Client: The target is subunit IIB of a PTS ascorbate transporter from the Terrabacteria group, and the binder is an 80-residue minibinder.

Target sequence: MNKLNILFVCGAGLGSSFAAQMSTEDVLNKLGVEAKLDHVDISSAVSMKPDIIITAENFRSQFEKFSLDSSTDIIYLRNIVSKPEIEEKITPVLTAKGVM

Starting design: SDGNIPNMTVAQLSRKISQLLMDFGAYMKADDEKRARRTLNRLRRYLERMIKVGDEPQEYQRLLDFANAKFAAFLKKLAQ

Computed backbone of the complex, before any changes:
């Protein structure tokens, strides 16, 4: 199956990564997009080369230390439970990946 | 803690919940039971308010249930 692989990273706490995942599930359901979702730590997210990394804005500097695979897109959220923000930021990425 | 919960908008509640989730996770990662518990108590109040006044109470209930379960697992880890 060629589902998109989306990894959530909030670094400091597993609960916050799960919260972002739950909110994103709802947005994806609204958009009719199917994806494989999981939450991991920073180093795992980079090494696994997912299609999309979703993380919090405060982790930007940590991620900028890595050379991400060219096929991996990263989304930085100001509010990890804001469905409007998630939809706004994920929609152009999903469109570019051809799943919308 | 913020005593102004009844006057907060849904947007303000959402932003505070996001901040508290990050703090909660960080305190549990640091094995700081006292601060993790205090943060969870604050988080519960904001989530309960959002469940009452927000558009999607089921989603915030799921998040509340998750936060409680994570703290229970954290306490079990600390007891080992």
């Amino acid at each position: 199956m060629n589902k998109l692989n989306i990894l959530f990273v909030c670094g400091a706490g597993l609960g916050s990564s799960f919260a972002a995942q739950m909110s994103t599930e709802d947005v994806l359901n609204k958009l009719g997009v199917e994806a494989k979702l999981d939450h991991v730590d920073i180093s795992s997210a980079v090494s696994m080369k997912p299609d999309i990394i979703i993380t919090a804005e405060n982790f930007r500097s940590q991620f900028e230390k890595f050379s991400l695979d060219s096929s991996t897109d990263i989304i930085y959220l100001r509010n990890i439970v804001s469905k409007p923000e998630i939809e706004e930021k994920i929609t152009p990425v999903l469109t570019a990946k051809g799943v919308m | 803690s913020d005593g102004n919960i009844p006057n907060m908008t849904v947007a303000q509640l959402s932003r505070k919940i996001s901040q508290l989730l990050m703090d909660f996770g960080a305190y549990m990662k640091a094995d700081d039971e006292k601060r993790a518990r205090r943060t969870l108590n604050r988080l519960r109040r904001y989530l309960e308010r959002m469940i009452k006044v927000g558009d999607e109470p089921q989603e915030y209930q799921r998040l509340l249930d998750f936060a409680n379960a994570k703290f229970a697992a954290f306490l079990k880890k600390l007891a080992q």

How does this design sit on the target?

Consultant: It has no reliable predicted placement, so no contacts can be assigned to it. Every structure and binding outcome here comes from computation, not from experiment. Each mutant is made from the best design so far, the incumbent, and is compared with it.

Client: What does G25L do in the binder's first helix?

Consultant: It is predicted to destabilize the complex. Leucine generally suits a helix better than glycine, but neither version docks convincingly, so there are no contacts to explain the loss.

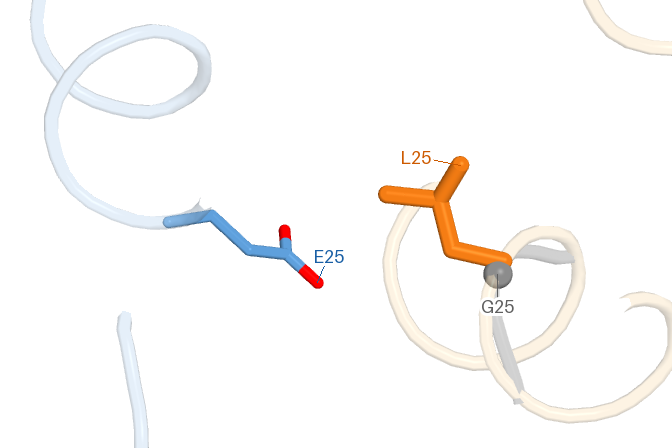
G25L near target E25, with the old binder laid onto the new pose, the old residue gray, the new orange and the target's blue. Throughout, dashed lines are the polar contacts of just the one model drawn; a bond that most other predictions lack is treated as absent in the text.

Client: And S14M, in the same helix?

Consultant: The predicted effect is negative. A small hydroxyl side chain gives way to a long nonpolar one, but the placement remains uncertain, and so does the cause.

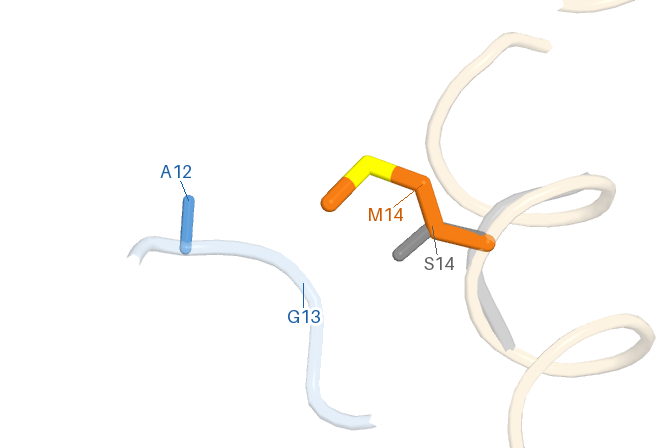
S14M with target A12 and G13, the old binder laid onto the new pose.

Client: What about histidine at position 25, G25H?

Consultant: Predicted stability is about the same. Adding a polar ring leaves the binder without a settled position, and the starting design stays the incumbent.

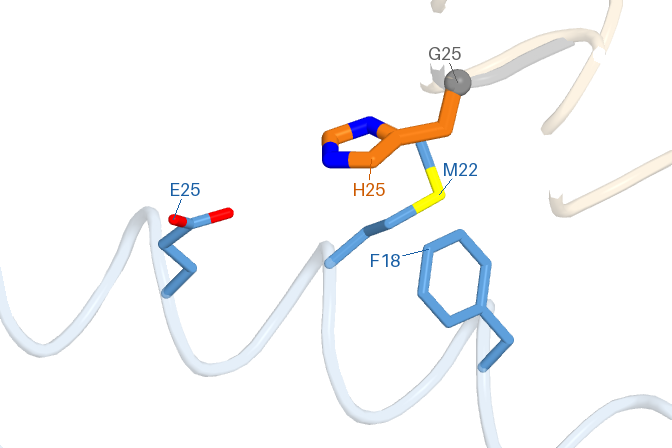
G25H with target F18, M22 and E25, the old binder laid onto the new pose.

Client: How does L21F, also in helix 1, compare?

Consultant: Its predicted effect is neutral. The side chain stays hydrophobic while becoming larger and aromatic, and no dependable binding mode emerges.

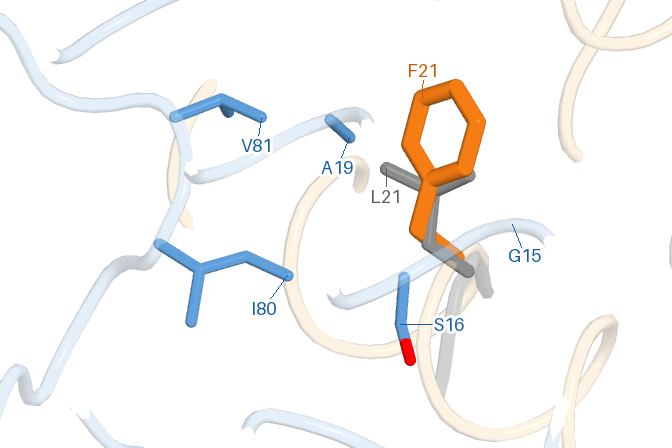
L21F with target G15, S16, A19, I80 and V81.

Client: And next door, M22L?

Consultant: This is predicted to stabilize the complex greatly. With methionine the binder has no clear placement; now it has one, with L22 resting against target C10, A56 and I80. Leucine is shorter, branched and less flexible, and it probably fits this nonpolar patch better. M22L is carried forward.

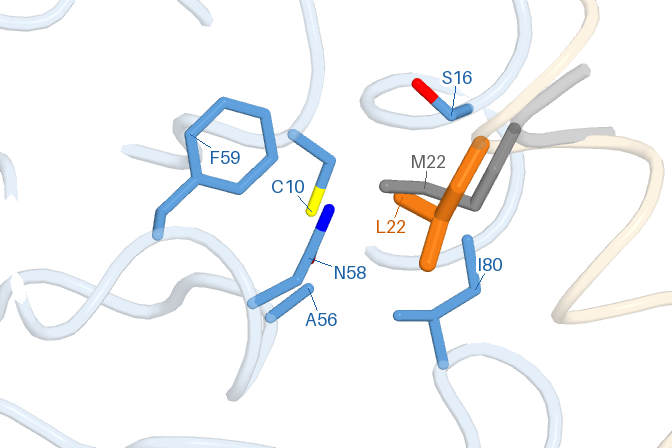
M22L with target C10, S16, A56, N58 and I80.

Client: On that background, what does L21G do?

Consultant: The predicted effect is negative. Binder L21 lies against target S16 and I80, whereas G21 only grazes target F18 and M22, with the binder sitting differently. Losing the hydrophobic side chain, and perhaps some helix rigidity, likely undermines the original arrangement.

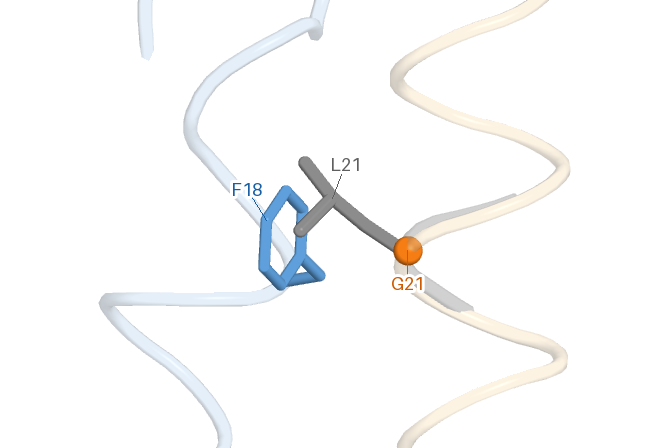
L21G with target F18, the old binder laid onto the new pose.

Client: What happens with S14H?

Consultant: It is predicted to destabilize the complex severely. Binder S14 hydrogen-bonds to target N79, and with histidine there the binder can no longer be placed reliably. The ring may be too bulky to make the same close polar contact.

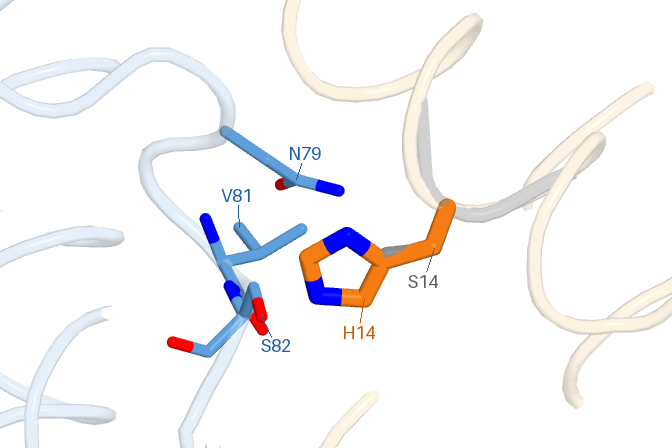
S14H laid onto the incumbent's pose, with target N79, V81 and S82.

Client: And S18F, a turn further along helix 1?

Consultant: The predicted effect is strongly negative. Binder S18 nestles against target N79 and hydrogen-bonds to the backbone of I80, while the mutant has no dependable pose. Phenylalanine cannot supply that bond and probably has no room so near the target's main chain.

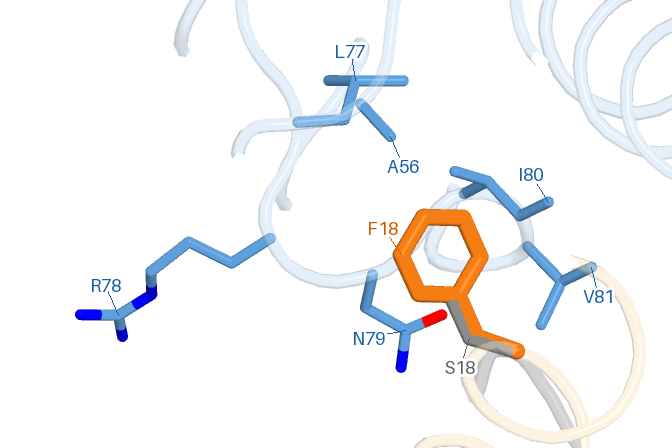
S18F laid onto the incumbent's pose, with target A56 and L77 through V81.

Client: What about a small side chain there, S18A?

Consultant: This too is predicted to destabilize the complex greatly, and the defined placement is lost. Alanine is serine without the hydroxyl, so crowding cannot be the whole story. The hydrogen bond to the backbone of target I80 appears to matter in itself.

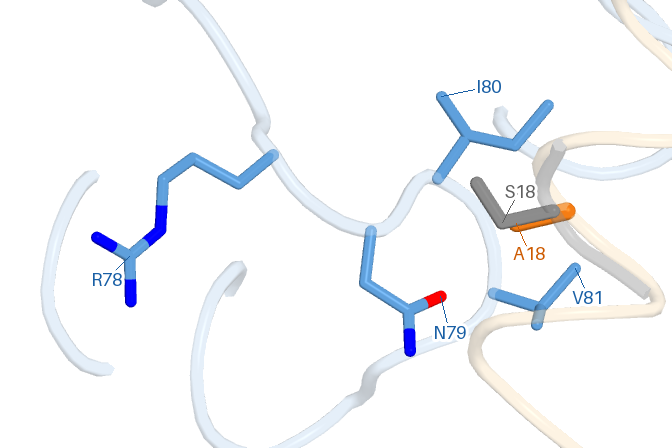
S18A laid onto the incumbent's pose, with target R78 through V81.

Client: Over in helix 3, how does E59V fare?

Consultant: It is predicted to destabilize the complex. Binder E59 has mixed surroundings, forming a salt bridge with target K83 while lying near the like charge of target D26. Valine removes both interactions and only brushes target M22 and D26, so it seems to offer too little packing to repay the lost bridge.

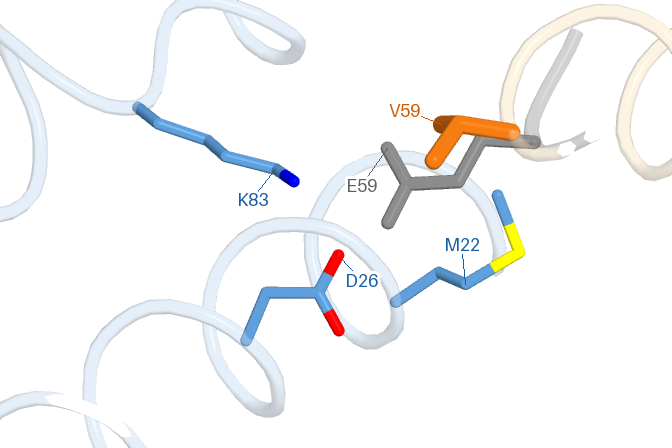
E59V with target M22, D26 and K83.

Client: Back in helix 1, what about S18D?

Consultant: A large destabilization is predicted. Serine's contacts with target N79 and I80 give way to an uncertain placement. Aspartate can accept hydrogen bonds, but it normally cannot donate one, and its charge may be costly to bury here.

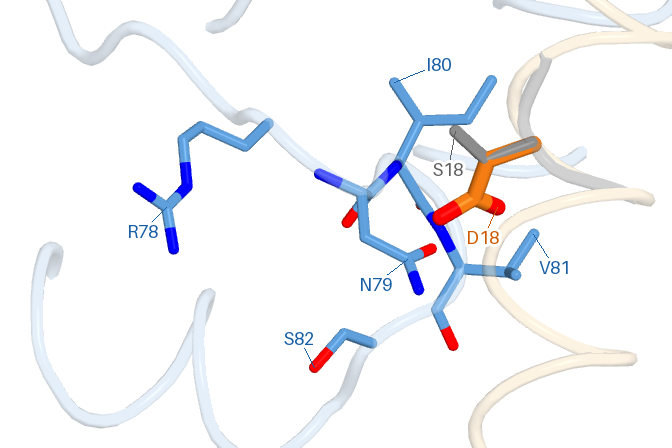
S18D laid onto the incumbent's pose, with target R78 through S82.

Client: And A26L, further down that helix?

Consultant: Predicted stability hardly moves. Binder A26 has no consistent partner, and leucine reaches target A12. That extra contact may be too peripheral to matter, and the incumbent keeps alanine.

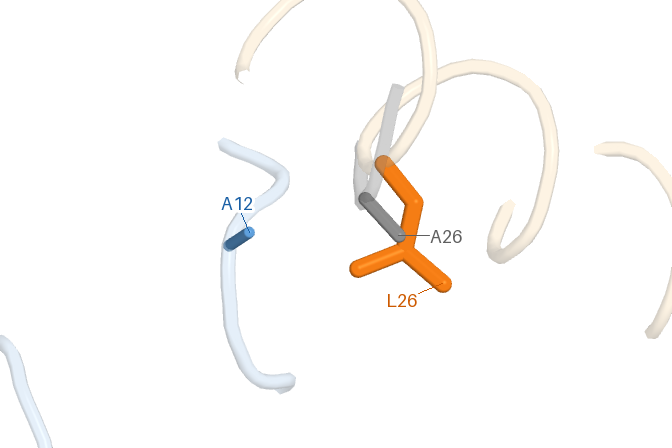
A26L with target A12.

Client: What does E59F do?

Consultant: The predicted effect is strongly positive. Glutamate's bridge to target K83 goes, as does its closeness to D26, and the ring lies against target M22, S23 and K83. Binder L63 also gains contact with target M22. Since valine removes the same charge and fares worse, the benefit probably depends on the ring's reach and broad surface. The incumbent becomes M22L+E59F.

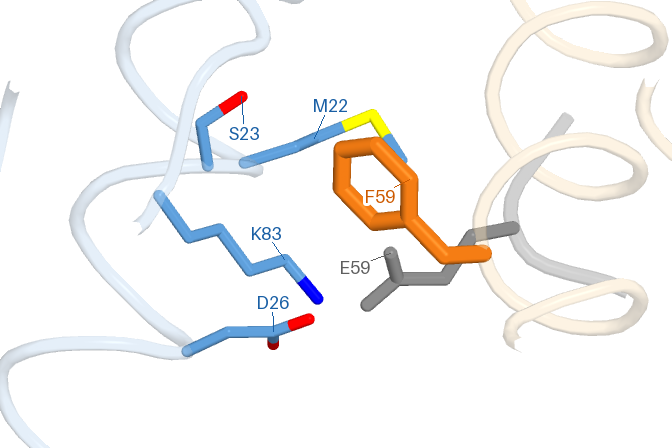
E59F with target M22, S23, D26 and K83.

Client: How about R62Y, a turn along helix 3?

Consultant: It is predicted to destabilize the complex sharply. Binder R62 leans on target M22 and forms a salt bridge with D26. In the mutant the binder sits differently, with Y62 against target R78 and N79 and hydrogen-bonded to R78. This suggests that the charge pair helps hold the more favorable orientation.

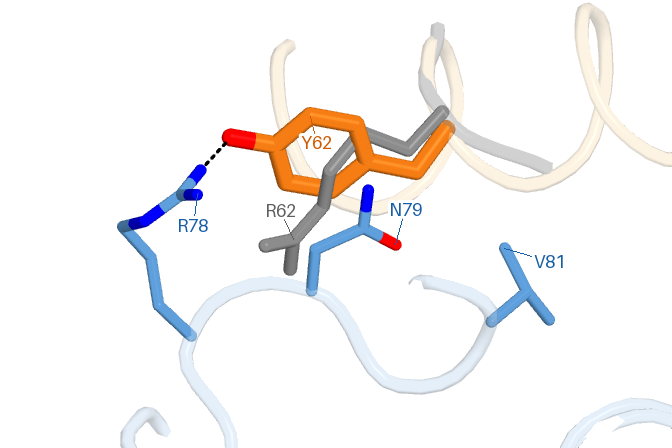
R62Y with target R78, N79 and V81, the old binder laid onto the new pose.

Client: And F66R, in the same helix?

Consultant: That mutation is predicted to stabilize the complex. Phenylalanine touches target F18, while arginine touches both F18 and M22. Its long chain may cover more of this nonpolar surface while leaving the charged tip exposed to water. The incumbent is now M22L+E59F+F66R.

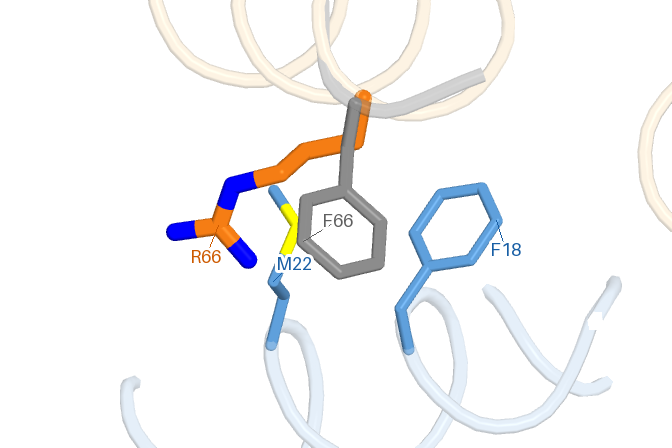
F66R with target F18 and M22.

Client: What does S18D do on this incumbent?

Consultant: The predicted effect is negative, though less so than before. This time aspartate keeps serine's contact with target N79 and a hydrogen bond to the backbone of I80. The altered helix 3 may help hold the binder in place. The contacts alone do not explain the loss, but a cost of burying charge would fit both results.

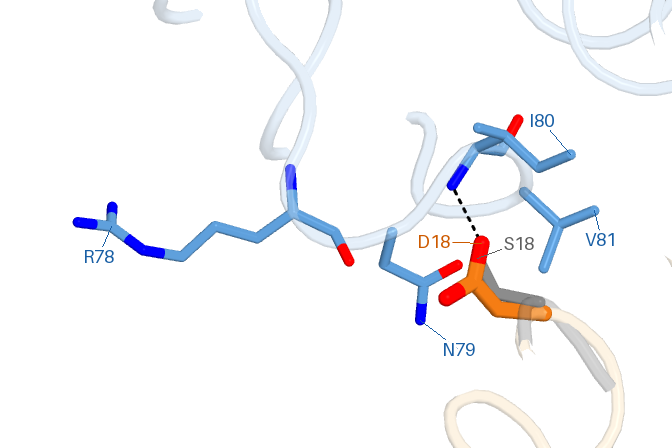
S18D with target R78, N79, I80 and V81.

Client: What about Y60W in helix 3?

Consultant: No real change in stability is predicted. Tyrosine skims target V81 and tryptophan meets it more fully, but binder L63 loses its contact with target M22. The gain and loss may cancel, and tyrosine stays.

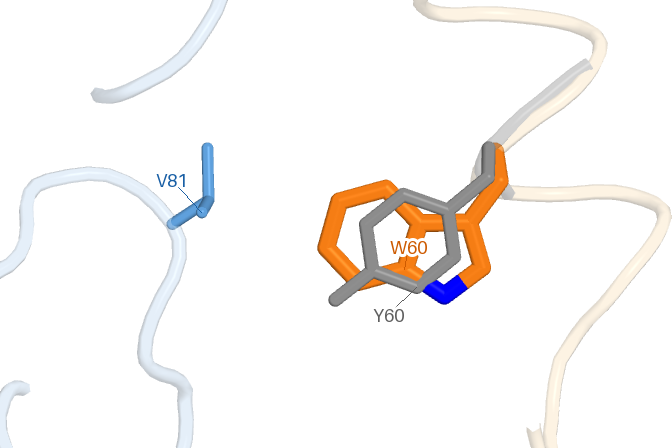
Y60W with target V81.

Client: How does L63Y, in that helix too, turn out?

Consultant: It is predicted to destabilize the complex. Tyrosine keeps leucine's contacts with target F18, A19, M22 and V81, and adds hydrogen bonds to S23 and the backbone of A19. Elsewhere, binder K29 gains target G13, binder F59 trades target M22 for D26, and binder L21 loses target I80. The larger ring seems to disturb hydrophobic packing that is worth more than the new bonds.

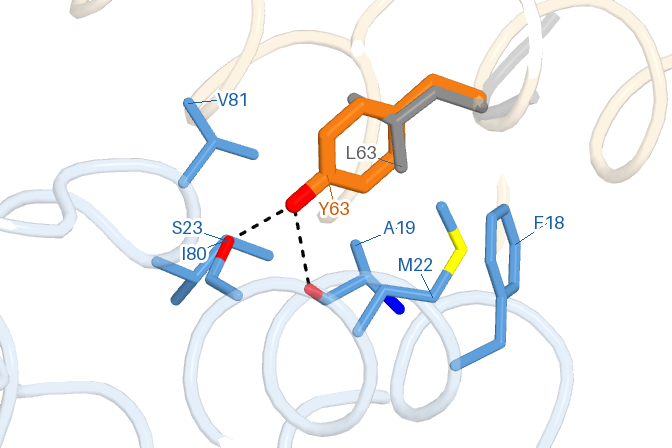
L63Y with target F18, A19, M22, S23, I80 and V81.

Client: And K70L, further along helix 3?

Consultant: The predicted effect is essentially neutral. Lysine already rests on target F18, and leucine adds L14 and G15 to that. The contacts do not show why the wider coverage brings no benefit. Lysine is retained.

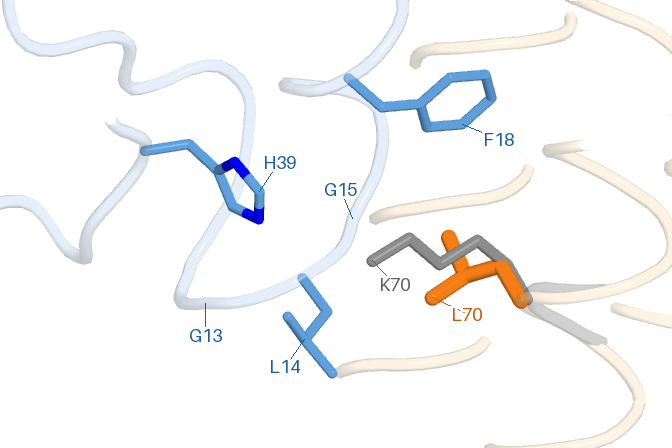
K70L with target G13, L14, G15, F18 and H39.

Client: Which design comes out best overall?

Consultant: M22L+E59F+F66R, which has a well-defined modelled interface and is predicted to form a far more stable complex than the starting design.

Its sequence is: SDGNIPNMTVAQLSRKISQLLLDFGAYMKADDEKRARRTLNRLRRYLERMIKVGDEPQFYQRLLDRANAKFAAFLKKLAQ

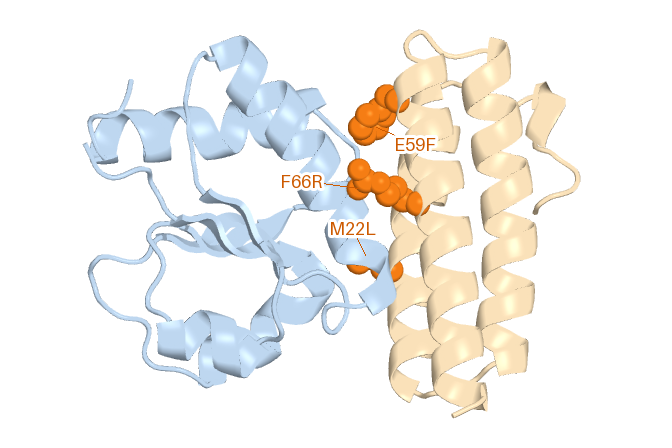
The whole final complex, with the target pale blue, the binder pale orange and the side chains from M22L+E59F+F66R as orange spheres.

Client: So what does this target want from a binder?

Consultant: The predictions favor two helices that combine close nonpolar packing with a few polar anchors. On binder helix 1, they favor leucine at 22 against target C10, A56 and I80, and a hydrophobic side chain at 21, where leucine finally meets target F18, A19 and I80. Small serines at 14 and 18 hydrogen-bond to target N79 and the I80 backbone, respectively. Binder M28 and K29 also touch target G15 and A12, and binder loop residue E56 pairs with target K83, though no mutant tests these.

On helix 3, they favor phenylalanine at 59 over target M22, S23 and K83, and a positive charge at 62 opposite target D26. Leucine suits 63, among target F18, A19, M22 and V81, and a long arginine suits 66, across target F18 and M22.

They argue against replacing either serine, stripping the side chain from 21, putting valine at 59, or putting tyrosine at 62 or 63. Extra nonpolar contact from binder positions 26, 60 and 70 brings no predicted gain, so fit at the central positions appears to count for more than added coverage.